Researcher: The target is a NIPSNAP domain-containing protein from Pseudomonadota: MPAVVVQYVSKPRPGSSLETIMQISKEAAALWRKHGAEVSYWSVVGGEIGNLVFVVRFESFETYGRCMSAIAADPATMEWQAKRLKAGQAEWVRANTAFEIEI

The starting nanobody, numbered sequentially along its chain, is: EVQLVESGGGVVQPGGSLRLSCAASGFKLSAMDNYWYRQAAGIERELIASIFVNGMAIYVDSVKGRFTISRDNSENTMYLQMNSLRAEDTGLYYCASGPFGFLLGADGFAYWGQGTLVTVSS

The two are predicted to dock like this:
Amino acid sequence: MPAVVVQYVSKPRPGSSLETIMQISKEAAALWRKHGAEVSYWSVVGGEIGNLVFVVRFESFETYGRCMSAIAADPATMEWQAKRLKAGQAEWVRANTAFEIEI
Amino acid sequence: EVQLVESGGGVVQPGGSLRLSCAASGFKLSAMDNYWYRQAAGIERELIASIFVNGMAIYVDSVKGRFTISRDNSENTMYLQMNSLRAEDTGLYYCASGPFGFLLGADGFAYWGQGTLVTVSS
Repeated sequence: MPAVVVQYVSKPRPGSSLETIMQISKEAAALWRKHGAEVSYWSVVGGEIGNLVFVVRFESFETYGRCMSAIAADPATMEWQAKRLKAGQAEWVRANTAFEIEI
Repeated sequence: EVQLVESGGGVVQPGGSLRLSCAASGFKLSAMDNYWYRQAAGIERELIASIFVNGMAIYVDSVKGRFTISRDNSENTMYLQMNSLRAEDTGLYYCASGPFGFLLGADGFAYWGQGTLVTVSS
């Protein structure tokens, strides 16, 4: 089964606080990890410079499906979303879901 | 208003076939990744198949070769053709659409239907 990755791309708003963005993102990472996901966070330094990429990785399609369903059902997900929206520090750009192609 | 409505569930004997439909309104299925989940009594909802924006379909091993996911963009409807049904395929089948946007807006996630019941009785 191929690995699956989800990339959540955001752009800090002008005048935003990196400290606040990092704290909110750490809370998101903890929530994803609670449901078994591998998480990493990236700052784009070439191309769309300044964008942030929150990466969630799964070893299989089955693990991906289980985690997505479980995190959707977790009440903490909606609480975190409300906090993120109220903070207003970054705008959503896109989400990419991809699976590994062996070569 | 965004809505997904599943239909086509029913009672079938082992070895039989069913075709589930998921009709979408308020958005285009072709602009999103689309998913089928199922839930047996007392078990967590499990992903069984996906069809992505680029048309690629992926299945979990337990249904591969027996189930086929498809999408009719003109009808804005997704289908799950289920063949060679087994007792363990019994459950409530849900469709879902969109990027699972945990970090997106108010919903945080894609849209879900209410489910259609499939019973494979021996």

Modeller: All structures and binding effects here are computed, not measured.

Researcher: Say we engineer Y35A in CDR1 and F100Y in CDR3 into the binder. Gain, loss, or no real change?

Modeller: The starting design has no reliable pose to read contacts from, and the prediction is a loss. This candidate cannot be placed reliably either, so the cause is unclear.

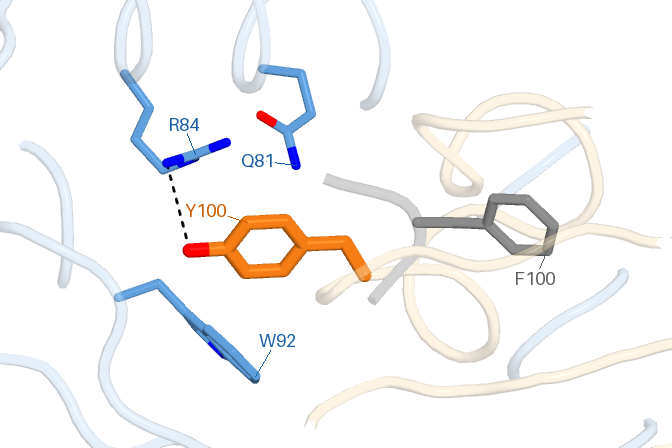
F100Y near target Q81, R84 and W92, with the old binder overlaid on the new pose (old side chain gray, new orange, target blue). Dashes in these pictures mark polar contacts in a single prediction; only those that persist from model to model count as bonds in the text.

Researcher: Is binding enhanced by M56L in CDR2 with G101D and L103F in CDR3?

Modeller: No, it is predicted to be essentially unaltered. The pose is uncertain before and after, and we keep the starting sequence.

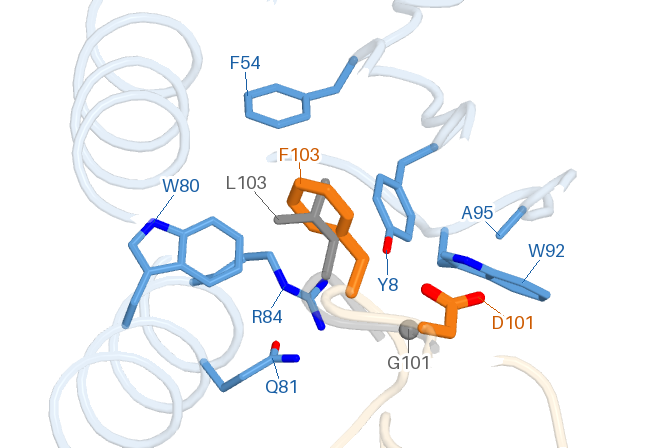
L103F and G101D near target Y8, W80 and W92.

Researcher: What's the verdict on D33T in CDR1 with I58Y in CDR2?

Modeller: Unfavourable, with weaker predicted binding. Again there are no trustworthy contacts to explain it.

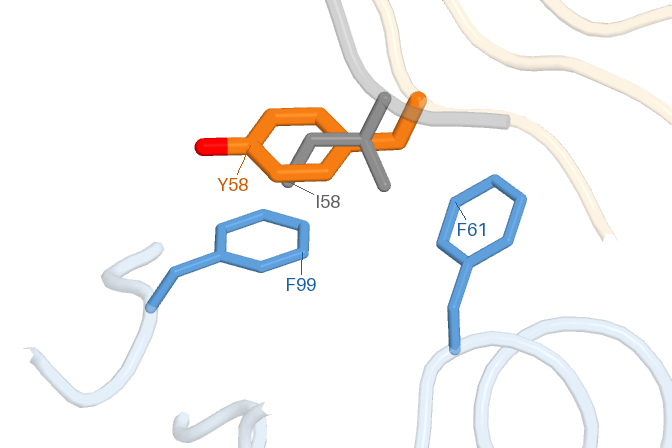
I58Y beside target F61 and F99.

Researcher: What is the net effect of F100E and L104F, both in CDR3?

Modeller: A predicted net gain, making this the working design. A credible pose emerges, with F104 against target Y8, W32 and W80, while E100 only grazes target A95. An aromatic ring plausibly anchors the loop in that aromatic pocket, though neither substitution is tested alone.

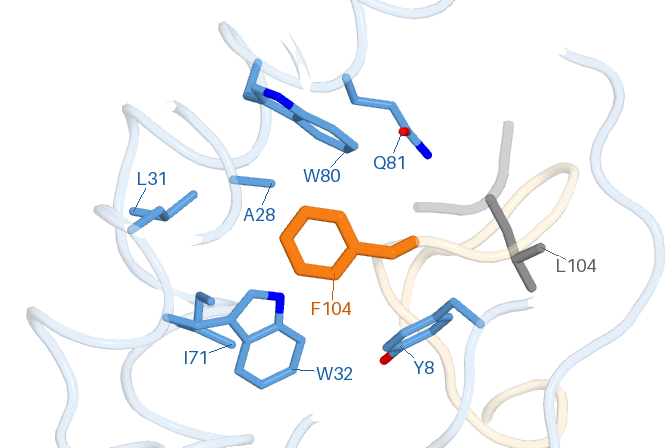
L104F among target Y8, W32 and W80.

Researcher: Characterise the effect of G98I and G105S in CDR3.

Modeller: G98 has no consistent partner, and G105 makes a backbone hydrogen bond to target R84. Predicted binding improves greatly, so both substitutions carry forward. I98 rests on target M68, while S105 makes backbone bonds to target Q81 and R84 and lies against W92. Binder F102 gains target W32 and I71, and framework E44 reaches target R66, although binder L103 gives up contacts with target A72 and Q81. Replacing two glycines may both stiffen the loop and fill space.

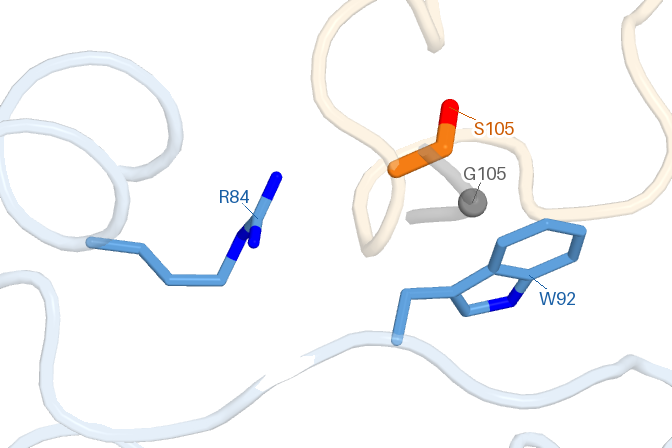
G105S beside target R84 and W92.

Researcher: Say we introduce F104L and A106L. Gain, loss, or no real change?

Modeller: F104 now sits against target Y8, F54 and W80, and A106 brushes target R84 and L85. A large loss is predicted. L104 keeps target Y8 but trades F54 and W80 for packing on R84 and W92, while L106 meets target L85. Leucine probably fills the pocket less well than a ring.

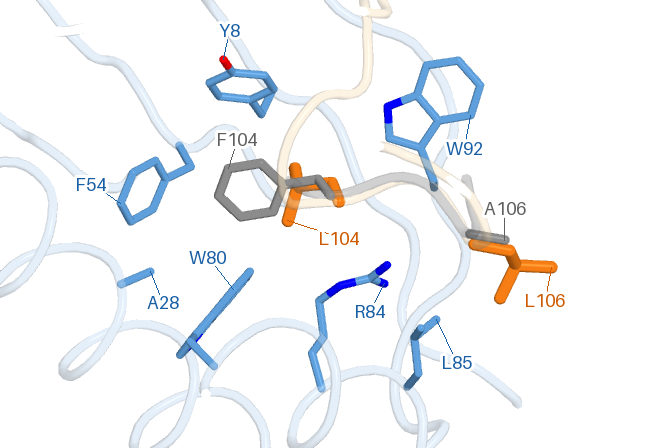
F104L and A106L with target Y8, F54, W80 and L85.

Researcher: Is binding enhanced by Y59L in CDR2 with F109E in CDR3?

Modeller: Y59 skims target F61, and F109 covers target M78. No, predicted binding is diminished. L59 stays peripheral, E109 finds no lasting partner, and binder F102 loses target W32 and I71. A carboxylate is probably a poor match for the greasy methionine.

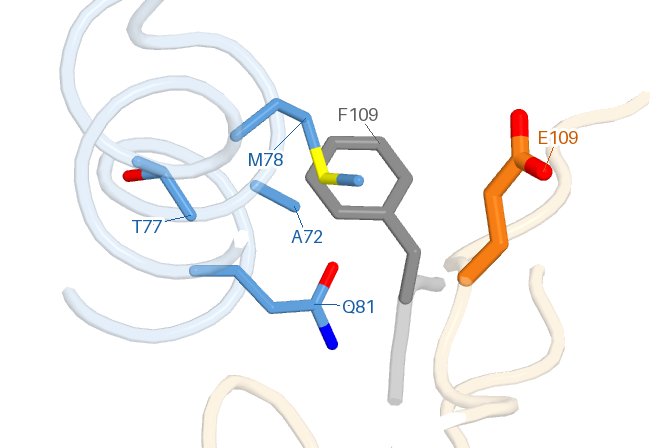
F109E near target T77, M78 and Q81.

Researcher: What's the verdict on I58V, I98N and S105V?

Modeller: I58 contacts target F61 and F99, I98 target M68, and S105 target Q81, R84 and W92. Very unfavourable, with much weaker predicted binding. V58 keeps its partners, but N98 and V105 hardly reach the target, and backbone bonds from binder positions 104, 105 and 108 disappear. That points to the CDR3 substitutions as the likelier cause.

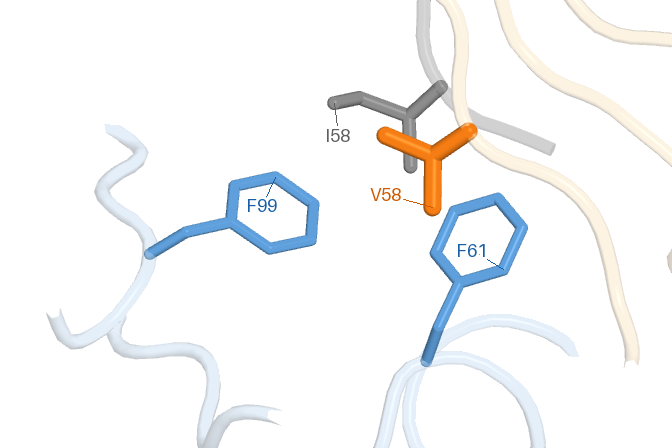
I58V beside target F61 and F99.

Researcher: What is the net effect of giving the working design G101T, F102M and G108T?

Modeller: G101 lightly touches target Y8, W92 and A95, F102 nestles among target Y8, W32, M68 and I71, and G108 has a backbone bond to target Q81. A large net loss is predicted. T101 meets target W92, M102 exchanges the ring's partners for target A72 and Q81, and T108 loses its bond. Both the missing ring and crowding at the former glycines could contribute.

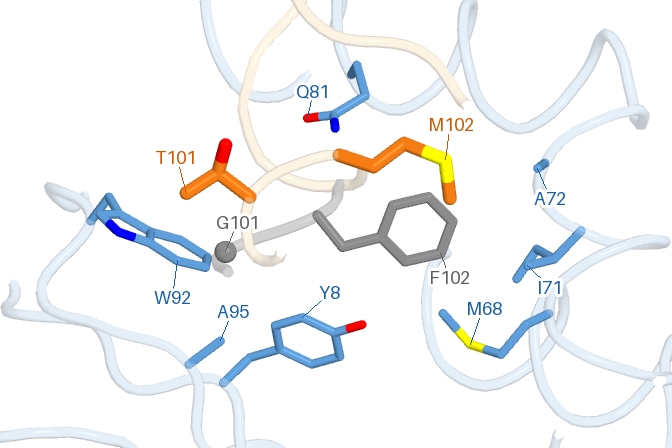
F102M and G101T with target M68, I71, A72 and W92.

Researcher: Characterise the effect of E100D, L103F and A106D.

Modeller: E100 and A106 make only glancing contact, while L103 lies against target W32, I71, T77 and W80. The prediction is neutral, so the working design stands. F103 additionally reaches target Y8, A28 and L31, and D106 forms a salt bridge with target R84. However, binder I98, F102 and S105 each lose contact with a partner, which may cancel those gains.

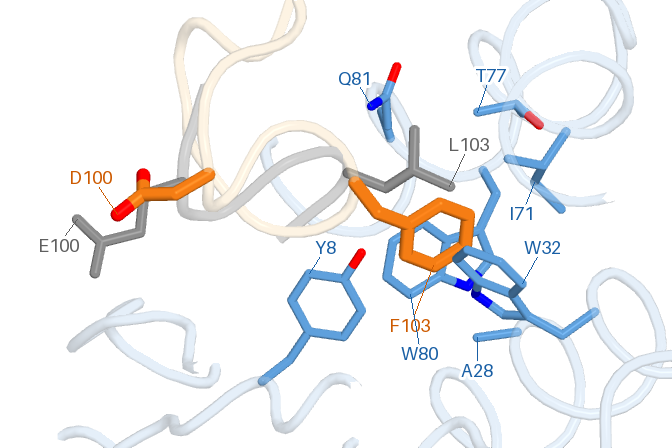
L103F and E100D with target Y8, A28, W32 and W80.

Researcher: Say we make E100L and S105D. Gain, loss, or no real change?

Modeller: E100 grazes target Y8, W92 and A95, and S105 has its backbone bonds to target Q81 and R84. A predicted loss. L100 is just as loosely engaged, and D105 keeps the Q81 bond but drops the one to R84. Aspartate may distort the loop locally, despite its attraction to arginine.

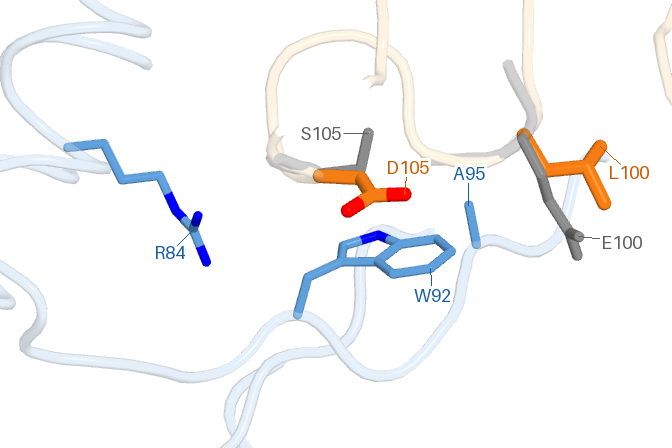
S105D and E100L near target R84, W92 and A95.

Researcher: Is binding enhanced by Y35F with I98P?

Modeller: Y35 both leans on and hydrogen-bonds to target Y64, and I98 rests on target M68. No, predicted binding is greatly diminished, and no reliable pose remains. Phenylalanine lacks the hydroxyl and proline constrains the backbone, so either could be responsible.

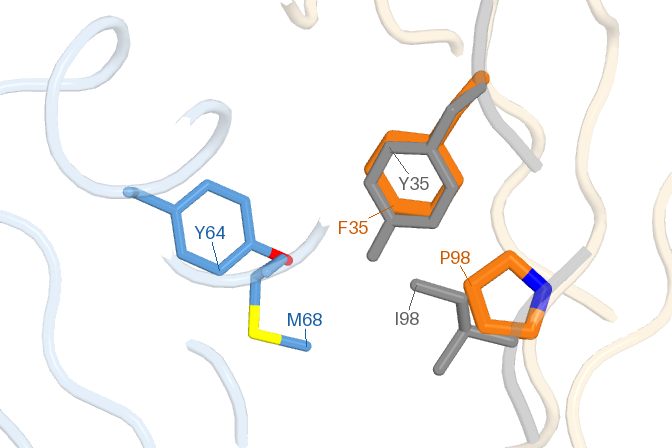
Y35F and I98P with target Y64 and M68.

Researcher: What's the verdict on F102M with S105F?

Modeller: F102 occupies the hydrophobic patch around target W32 and M68, and S105 sits by target Q81, R84 and W92. Very unfavourable: predicted binding falls sharply and the pose becomes uncertain. Losing one ring while forcing another into a small space may dislodge CDR3.

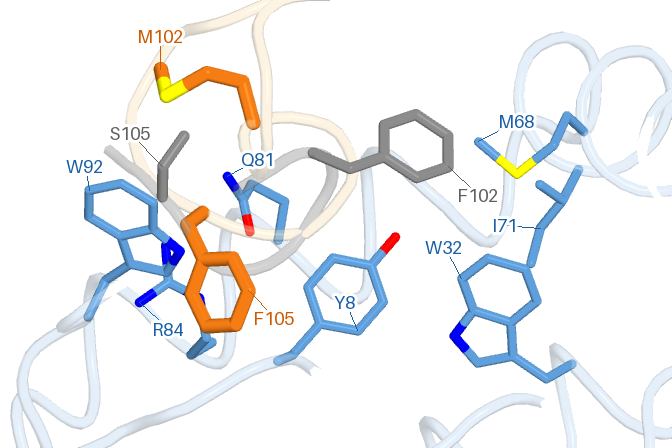
S105F and F102M with target W32, M68, R84 and W92.

Researcher: What is the net effect of G101R, F104Q and F109Q?

Modeller: G101 skims target W92, F104 fills the pocket at target Y8, F54 and W80, and F109 covers target M78. A predicted net loss. R101 meets target W92, Q104 adds a hydrogen bond to target R84 but leaves F54 and W80, and Q109 disengages. The polar contact apparently cannot repay the lost aromatic packing.

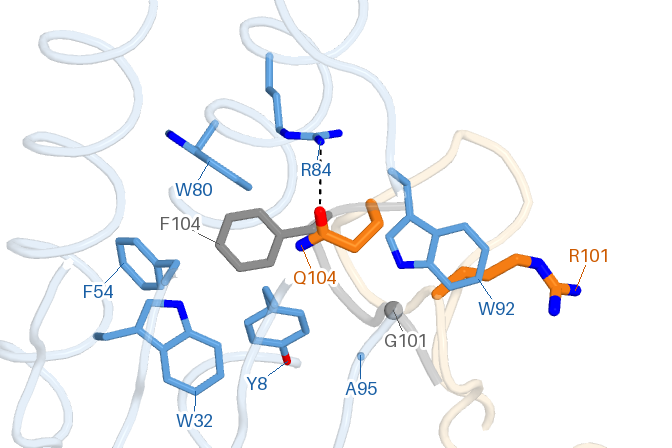
F104Q and G101R with target F54, W80, R84 and W92.

Researcher: Characterise the effect of I58K and F102W.

Modeller: I58 touches target F61 and F99, and F102 target Y8, W32, M68 and I71. Favourable: predicted binding improves, and both join the working design. K58 keeps the same partners, presumably through its hydrocarbon stem, and W102 exchanges target Y8 for A72. Binder M56 gains target F99, while S105 loses its bond to target Q81. The larger ring may cover this helical surface better, though the credit cannot be divided.

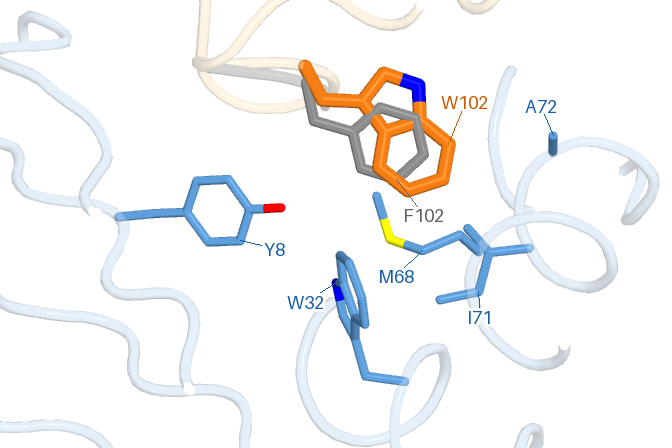
F102W among target W32, M68, I71 and A72.

Researcher: Say we add N54G and M56L in CDR2, with A106D. Gain, loss, or no real change?

Modeller: N54 has no regular partner, M56 lies on target F99, and A106 brushes target R84 and L85. A predicted gain, and all three carry forward. Neither G54 nor L56 holds a contact, and D106 only skirts target R13, R84 and L85. The contacts don't explain the gain, although a negative charge near those arginines might help.

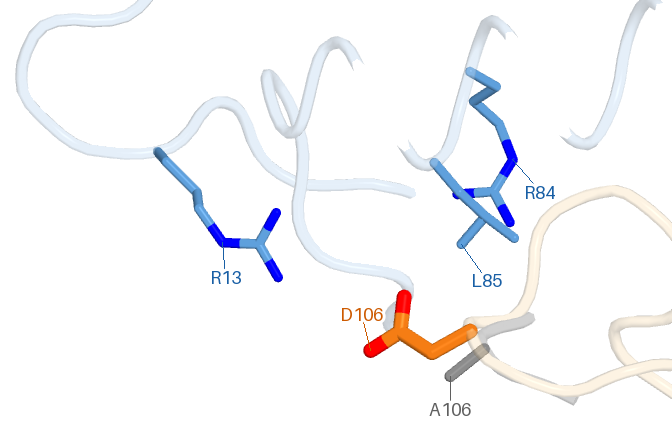
A106D near target R13, R84 and L85.

Researcher: Is binding enhanced by D106N with G108L?

Modeller: D106 lies near those arginines, and G108 has its backbone bond to target Q81. No, predicted binding is diminished. N106 meets target L85, and L108 swaps the bond for contact with target W92. Despite other new contacts, binder W102 leaves target M68 and I71, suggesting that the loop shifts unfavourably.

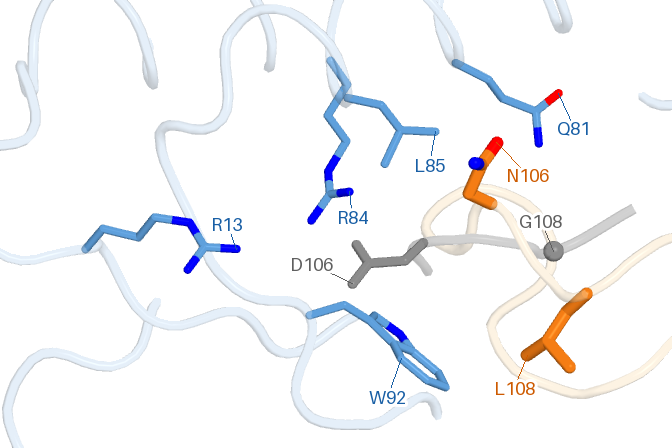
D106N and G108L with target Q81, L85 and W92.

Researcher: What's the verdict on K58R with G101Y?

Modeller: K58 lies across target F61 and F99, and G101 grazes target Y8, W92 and A95. Unfavourable, with weaker predicted binding. R58 keeps both partners and Y101 presses on target W92, but binder L103 loses target Q81. Bulk at position 101 may displace its neighbours.

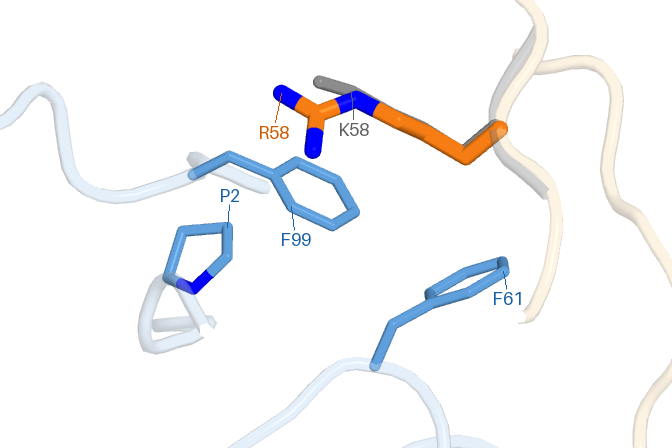
K58R beside target P2, F61 and F99.

Researcher: What is the net effect of D33R and F109D?

Modeller: D33 just reaches target T97, and F109 covers target M78. A predicted net loss. R33 hydrogen-bonds to target Y64 and T97, and binder D106 gains a salt bridge to target R84. But D109 largely withdraws from M78, and binder L103 and G108 lose their hold on target Q81, which probably outweighs the new polar contacts.

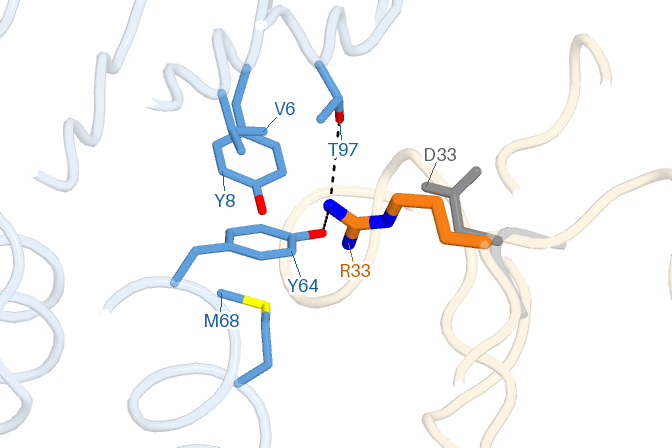
D33R near target Y64, M68 and T97.

Researcher: Which design comes out best overall?

Modeller: The one carrying N54G, M56L, I58K, G98I, F100E, F102W, L104F, G105S and A106D. It has a confidently modelled interface and is predicted to bind far better than the start: EVQLVESGGGVVQPGGSLRLSCAASGFKLSAMDNYWYRQAAGIERELIASIFVGGLAKYVDSVKGRFTISRDNSENTMYLQMNSLRAEDTGLYYCASIPEGWLFSDDGFAYWGQGTLVTVSS

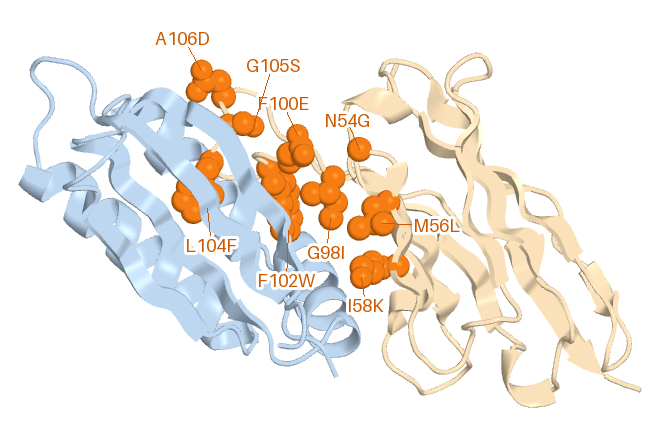
The final complex, with the target pale blue, the binder pale orange and side chains that differ from the start as orange spheres.

Researcher: What does this target want from a binder?

Modeller: The predictions favour a hydrophobic CDR3 tip, with aromatics at 102 and 104 and leucine or phenylalanine at 103, against target Y8, W32, F54, M68, I71 and W80. Nonpolar I98 and F109 flank it, covering target M68 and M78. Small residues, S105 and G108, suit the backbone bonding to target R84 and Q81, and aspartate is accepted at 106.

Outside CDR3, binder Y35 hydrogen-bonds to target Y64, while binder L47, F52, K58 and V60 cover the surface around target F61 and F99. Framework Y37 and W112 rest on the target helix around S69.

The predictions disfavour candidates that remove the rings at 102 or 104, put polar residues at 98 or 109, or enlarge 101, 105 or 108 once the loop is seated. Because the substitutions come in groups, these preferences are inferences, but extra contacts seldom appear to pay when the hydrophobic core loses its packing.